User: An aspartate juts from a loop beside a hydrophobic patch on my target, rice ubiquitin-related modifier 1 homolog. How does this minibinder meet it?

Target: MHLTLEFGGGLELLLEKSTKVHKVDLQPNDGDGKVVMKGLLAWVKSNLIKERPEMFLKGDSVRPGVLVLINDCDWELCGGLDAELEEKDVVVFISTLHGG

Starting binder: DKKKKEKLFKILERIAIYLAYKYKDKKNEEYTKKVSGVDVTFVSGDDGKKKKAKIYEEGDKVKVFVDDPGFNFSKGYIEIEKKDVDKLLKKIQ

This is the structural model for those sequences.
């Protein structure tokens, strides 16, 4: 599954060469053929985050103050951690000064 | 219902902040995006300092103002038809 991941508001500093836009190819989980946001966050933690993962993640979700959009739509309108991703989806992560 | 409405308004505030980020270099312009099947219009350039509340109903529309999101965001608000807010409420569980 091909996705575009965008990082902003300083989150890009946690990534290799502070790269803001990542075109990635994720394989669906075993047997069900689905990619959900919880799985994407785990993948990002393991594959893209180079330092200080606590500035992006808290538990299985994002830190408060991080915006998460799927195709311009707040992820909570799409199921939050259980939101199903589709081919060529654009997922945006933005840290804000409203962080807390 | 009251709890769902509060949750939706927090989601709308996040969408307004996102669109202020997306259009950070635009001034006095309007941008309409399809968000979960409804039209959301971002209007740049008005920060709502004269308004007492971040969320405001006017006629057939709900307006959600961006309250000082920090550096690299434009000032502005989103507006959504009231009927479309009801559609979004049905998606909140």
């Amino acid at each position: 599954m091909h996705l575009t991941l965008e990082f902003g508001g300083g989150l890009e500093l946690l990534l290799e060469k502070s790269t803001k836009v990542h075109k990635v190819d994720l394989q669906p989980n075993d047997g069900d053929g689905k990619v959900v946001m919880k799985g994407l966050l785990a993948w990002v933690k393991s594959n893209l985050i180079k330092e200080r993962p606590e500035m992006f993640l808290k538990g299985d979700s994002v830190r408060p103050g991080v915006l998460v959009l799927i195709n311009d739509c707040d992820w909570e309108l799409c199921g939050g951690l259980d939101a199903e991703l589709e081919e060529k989806d654009v997922v945006v992560f933005i840290s804000t000064l409203h962080g807390g | 219902d009251k709890k769902k409405k509060e949750k939706l308004f927090k989601i709308l505030e996040r969408i307004a902040i996102y669109l202020a980020y997306k259009y950070k270099d635009k001034k006095n312009e309007e941008y309409t995006k399809k968000v979960s099947g409804v039209d959301v219009t971002f209007v740049s350039g008005d920060d709502g300092k004269k308004k007492k509340a971040k969320i405001y109903e006017e006629g057939d529309k709900v307006k959600v103002f961006v309250d000082d999101p920090g550096f690299n965001f434009s000032k502005g608000y989103i507006e959504i038809e009231k009927k479309d807010v009801d559609k979004l409420l049905k998606k909140i569980q």

Reply: All structures and outcomes here are computational predictions, with nothing measured experimentally. That aspartate, target D72, hydrogen-bonds to binder Y18 and forms a salt bridge with binder K33. The binder's first helix covers target L67, L69, V92 and I94, while its R14 pairs with target D74 and E76. From here on, residues are the binder's unless marked as the target's.

User: What does S36→N do?

Reply: It ranks slightly better and becomes the baseline. This loop residue still rests against target L77, but now hydrogen-bonds to the backbone of target D72 and D74. The binder also shifts, letting Y21 bond to target E6, so the benefit may come from either place.

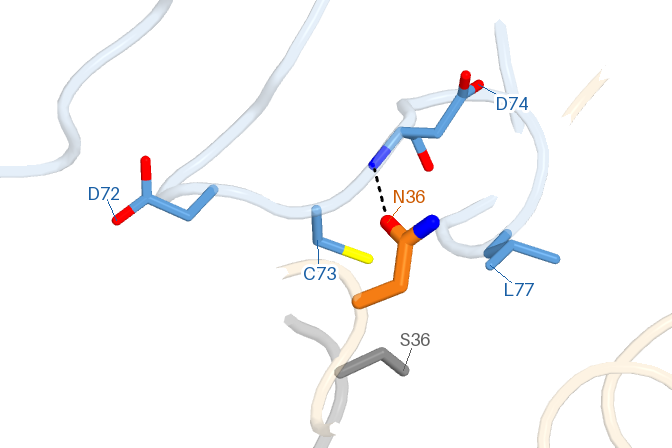
S36→N, with the old side chain gray, the new one orange, and target D72, C73, D74 and L77 blue. Each close-up shows one of several predicted models, with close polar atoms joined by dashes; only those that persist from model to model count as bonds in the text.

User: And K24→P, K34→R, N36→G and D67→K?

Reply: The ranking holds level, so the baseline stays. Glycine gives up the backbone bonds, while proline removes a positive charge near target K20. I11 and I15 regain target contacts, possibly compensating.

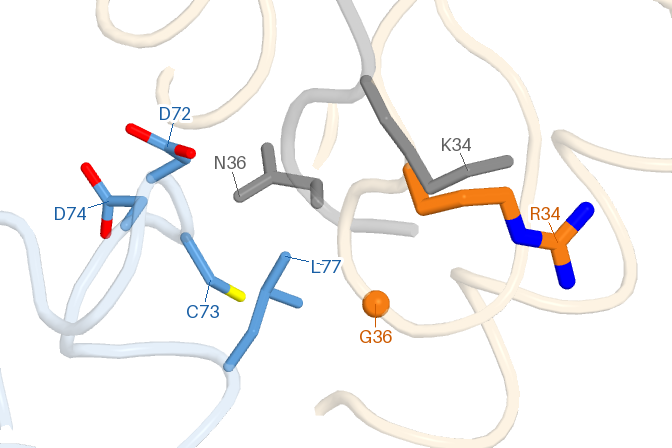
N36→G and K34→R beside target D72, C73, D74 and L77.

User: How about V35→I, N36→S, D68→Y and P69→S?

Reply: This variant ranks about the same and is not kept. I35 meets target C73, and loop residue Y68 reaches target T96, L97 and H98. Those gains may offset the hydrogen bonds lost at positions 36 and 21.

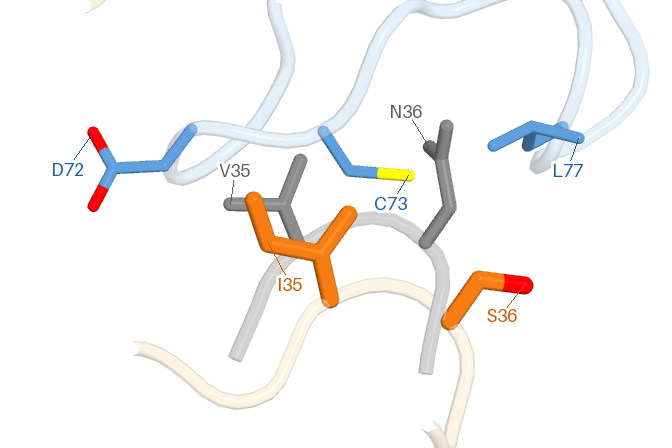
N36→S and V35→I with target D72, C73 and L77.

User: What about just N36→S and D68→Y?

Reply: Again it is a tie, and the baseline stands. Tyrosine bonds to target T96 and H98 where aspartate has no lasting partner, but positions 36 and 21 lose their hydrogen bonds as before.

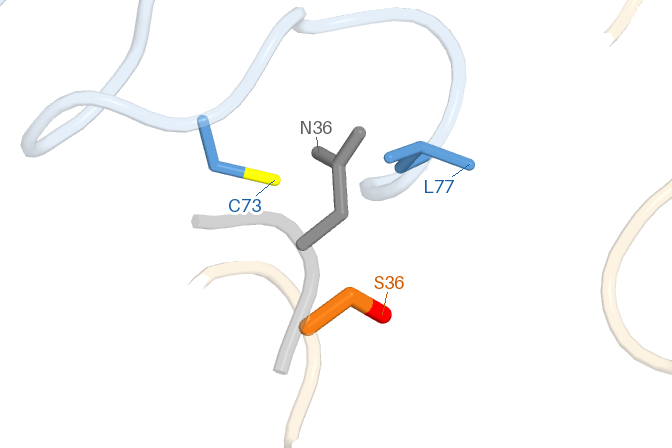
N36→S near target C73 and L77.

User: What happens with K22→R, V40→A, G48→A and P69→K?

Reply: The variant ranks better, and all four mutations carry forward. On the helix, R22 forms a salt bridge with target E6 that lysine does not, perhaps thanks to arginine's longer reach. K69 only grazes target L97, and neither alanine makes contact. The bridge is a plausible cause, though it is not isolated.

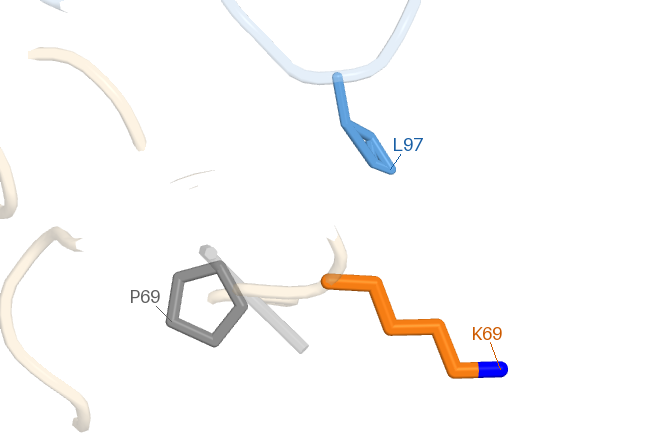
P69→K beside target L97.

User: And I15→T, E30→K, N36→S and N72→D?

Reply: That ranks worse and is dropped. T15 brushes target D74, and the new aspartate meets target H98. However, S36 lacks the backbone bonds and Y21 lets go of target E6. Similar losses are tolerated earlier, so they may be only part of the explanation.

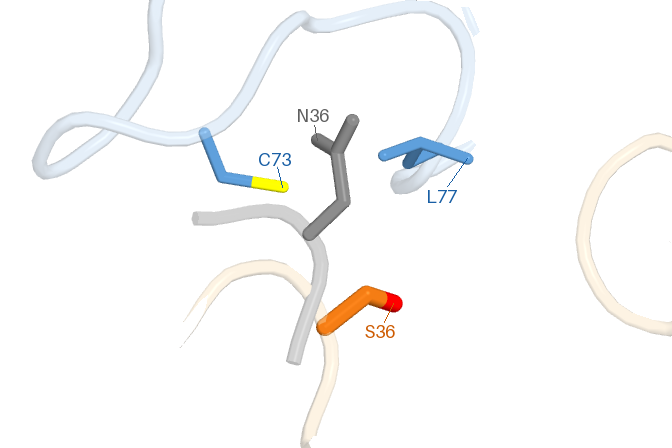
N36→S with target C73 and L77.

User: What about E30→K with A53→N?

Reply: The ranking hardly moves, and neither is kept. Neither position has a stable target contact before or after.

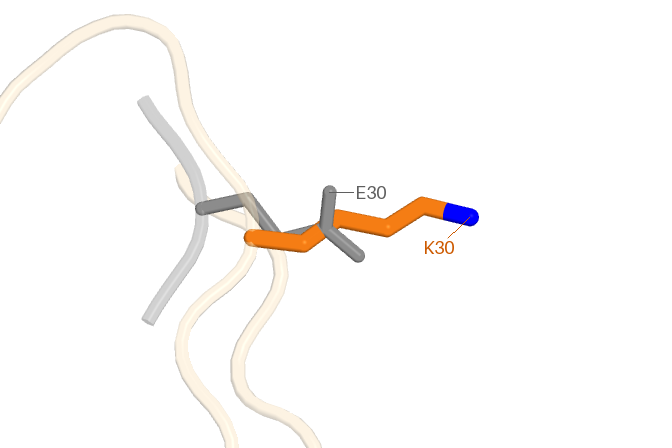
E30→K, with no target residue near enough to draw.

User: What does V35→Y do alone?

Reply: It ranks far worse. Valine on this strand only skims target L69 and D72. Tyrosine presses against target D72 and C73 and adds a hydrogen bond, but neighboring N36 loses both of its own. The bulky ring probably disturbs the fit against the target loop.

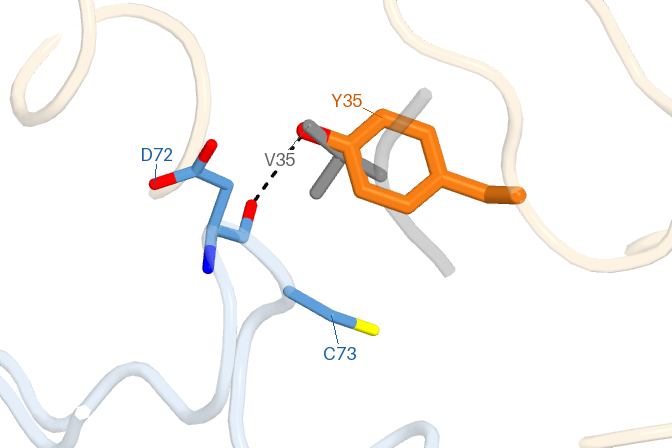
V35→Y against target D72 and C73.

User: And V35→K?

Reply: This too ranks far worse, so valine stays. Lysine lies against target N71 and D72 without forming a salt bridge. N36 loses its bond to target D72, and Y21 its bond to target E6. Position 35 seems to suit compact, branched side chains.

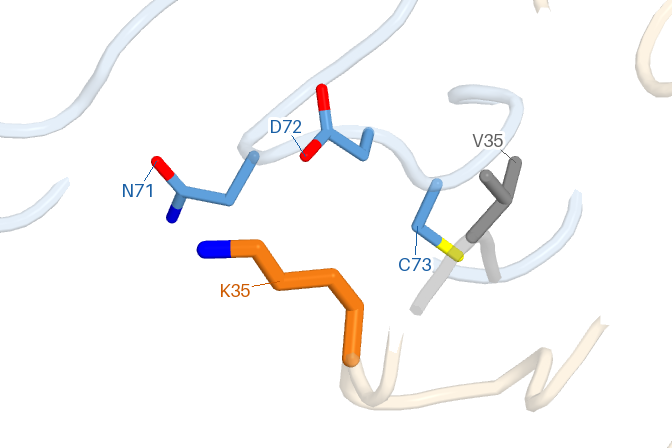
V35→K against target N71, D72 and C73.

User: How do Y21→V, D25→G, K69→I and F71→W fare?

Reply: Together they rank far worse and are discarded. Valine still touches target I94 but lacks tyrosine's reach to target G8 and its hydroxyl for target E6. Position 71 leaves target T96, and R14 loses its bridge to target E76. A new backbone bond from I69 to target L97 apparently cannot compensate.

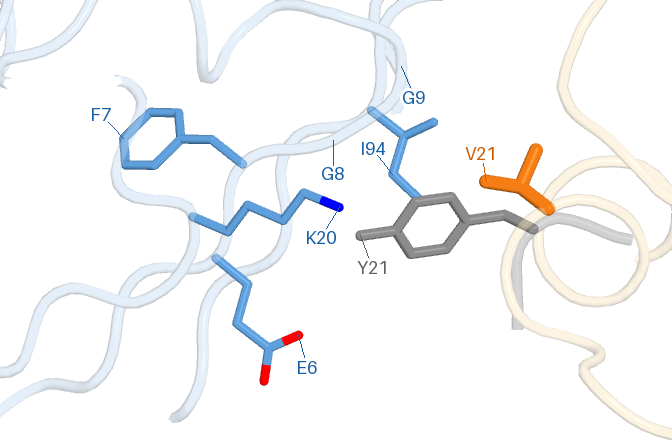
Y21→V among target E6, G8, K20 and I94.

User: What about N36→S with F71→Y?

Reply: The pair ranks better and becomes the baseline. This time serine keeps both bonds to the backbone of target D72 and D74, so they do not require asparagine. Loop position 71 trades contact with target T96 for a light touch on target L97, and Y18 settles against target D72. These small changes do not clearly explain the gain.

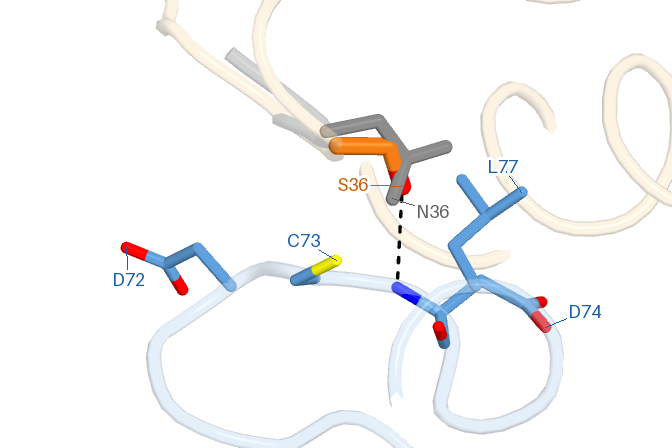
N36→S alongside target D72, C73, D74 and L77.

User: And Y21→H, R22→H, K24→E and K34→H?

Reply: This variant ranks worse, leaving the baseline in place. H21 still covers target G8 and I94, but neither it nor H22 holds target E6. K33 also loses its bridge to target D72. Shorter and mostly uncharged, histidine is probably a poorer partner for the target's glutamate.

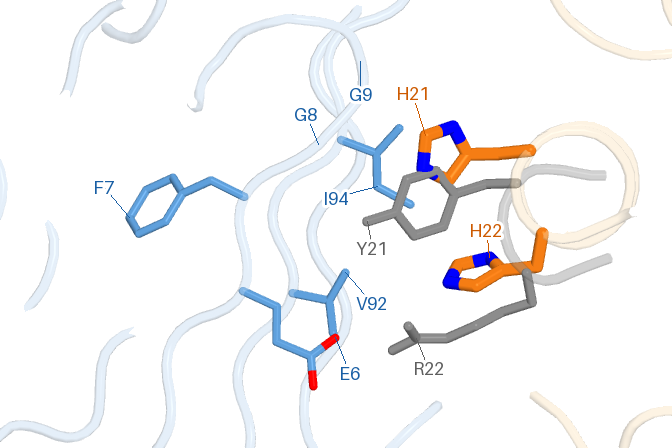
Y21→H and R22→H near target E6, G8, V92 and I94.

User: What comes of Y18→H, S36→M, K69→Q and G70→R?

Reply: They rank far worse and are not kept. H18 preserves the hydrogen bond to target D72, but M36 swaps the backbone bonds for contact with target C73 and L77. Links from R14 to target E76 and from Y21 to target E6 also break. No single mutation can be blamed.

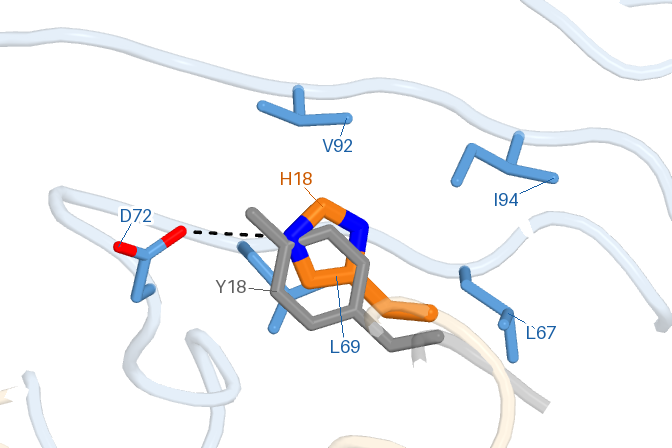
Y18→H among target L67, L69, D72, V92 and I94.

User: What about E30→K by itself?

Reply: It ranks level with the baseline, which stays. Neither side chain engages the target, which probably explains why reversing the charge matters little.

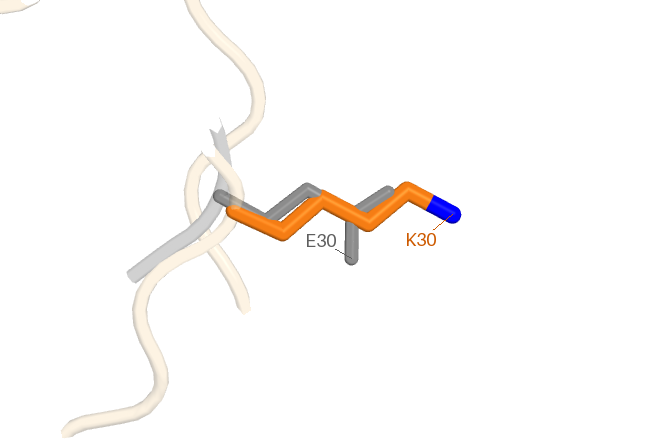
E30→K, with no target residue in drawing range.

User: And K7→L, Y31→F, K69→P and Y71→F?

Reply: There is no real change in rank, and none carries forward. L7 grazes target E76, while positions 69 and 71 lose faint contacts with target H98 and L97. The Y71 hydroxyl looks dispensable, at least in this combination.

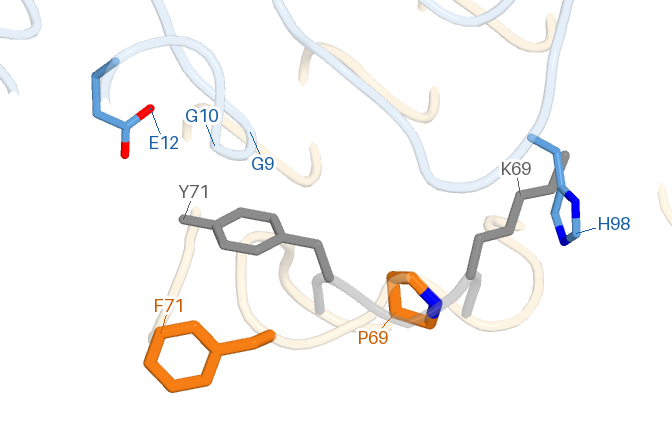
Y71→F and K69→P near target G9, G10, E12 and H98.

User: What do D39→E and D84→E do?

Reply: They leave the ranking about where it is and are not adopted. Both preserve the charge at positions that make no lasting target contact.

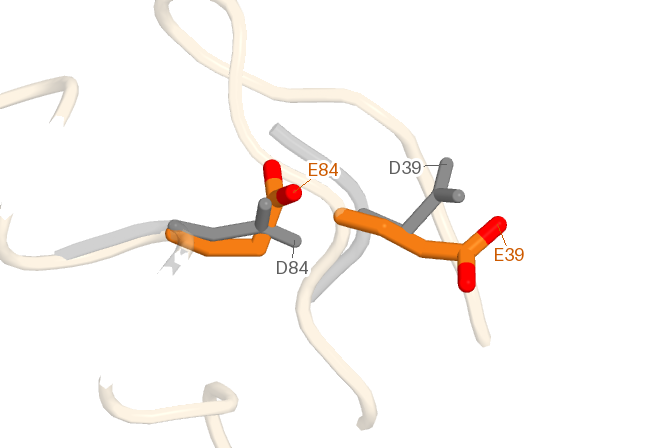
D39→E and D84→E, with no target residue close enough to show.

User: Which design is best overall?

Reply: The one carrying K22→R, V40→A, G48→A, P69→K and F71→Y, with position 36 back to serine. It ranks far better than the start, and its interface is predicted with confidence.

Final binder: DKKKKEKLFKILERIAIYLAYRYKDKKNEEYTKKVSGVDATFVSGDDAKKKKAKIYEEGDKVKVFVDDKGYNFSKGYIEIEKKDVDKLLKKIQ

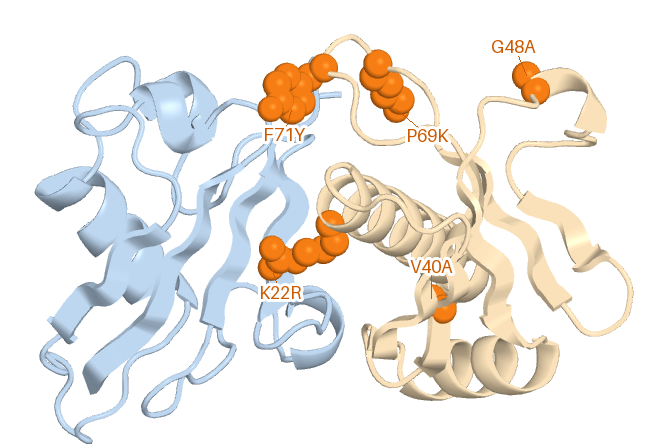
The final complex, with the target pale blue, the binder pale orange, and side chains that differ from the start as orange spheres.

User: So what does this target want from a binder?

Reply: The predictions favor a helix that covers the hydrophobic patch and pairs with the acids around it. Nonpolar I11 and I17 cover target L77 and L67. Tyrosines at 18 and 21 do both jobs, lying on target I94 while bonding to target D72 and E6, respectively. Positive side chains supply the salt bridges: R14 to target D74 and E76, R22 to target E6, and K33 to target D72. Aromatic F73 adds cover over target G9 and I94.

They also favor compact valine at 35 and a small polar residue at 36, serine or asparagine, bonded to the target loop's backbone. They argue against long or bulky side chains at 35, and against combinations that replace Y18, Y21 or R22 with shorter residues. Extra contacts with the target's tail bring no clear predicted gain on their own merits.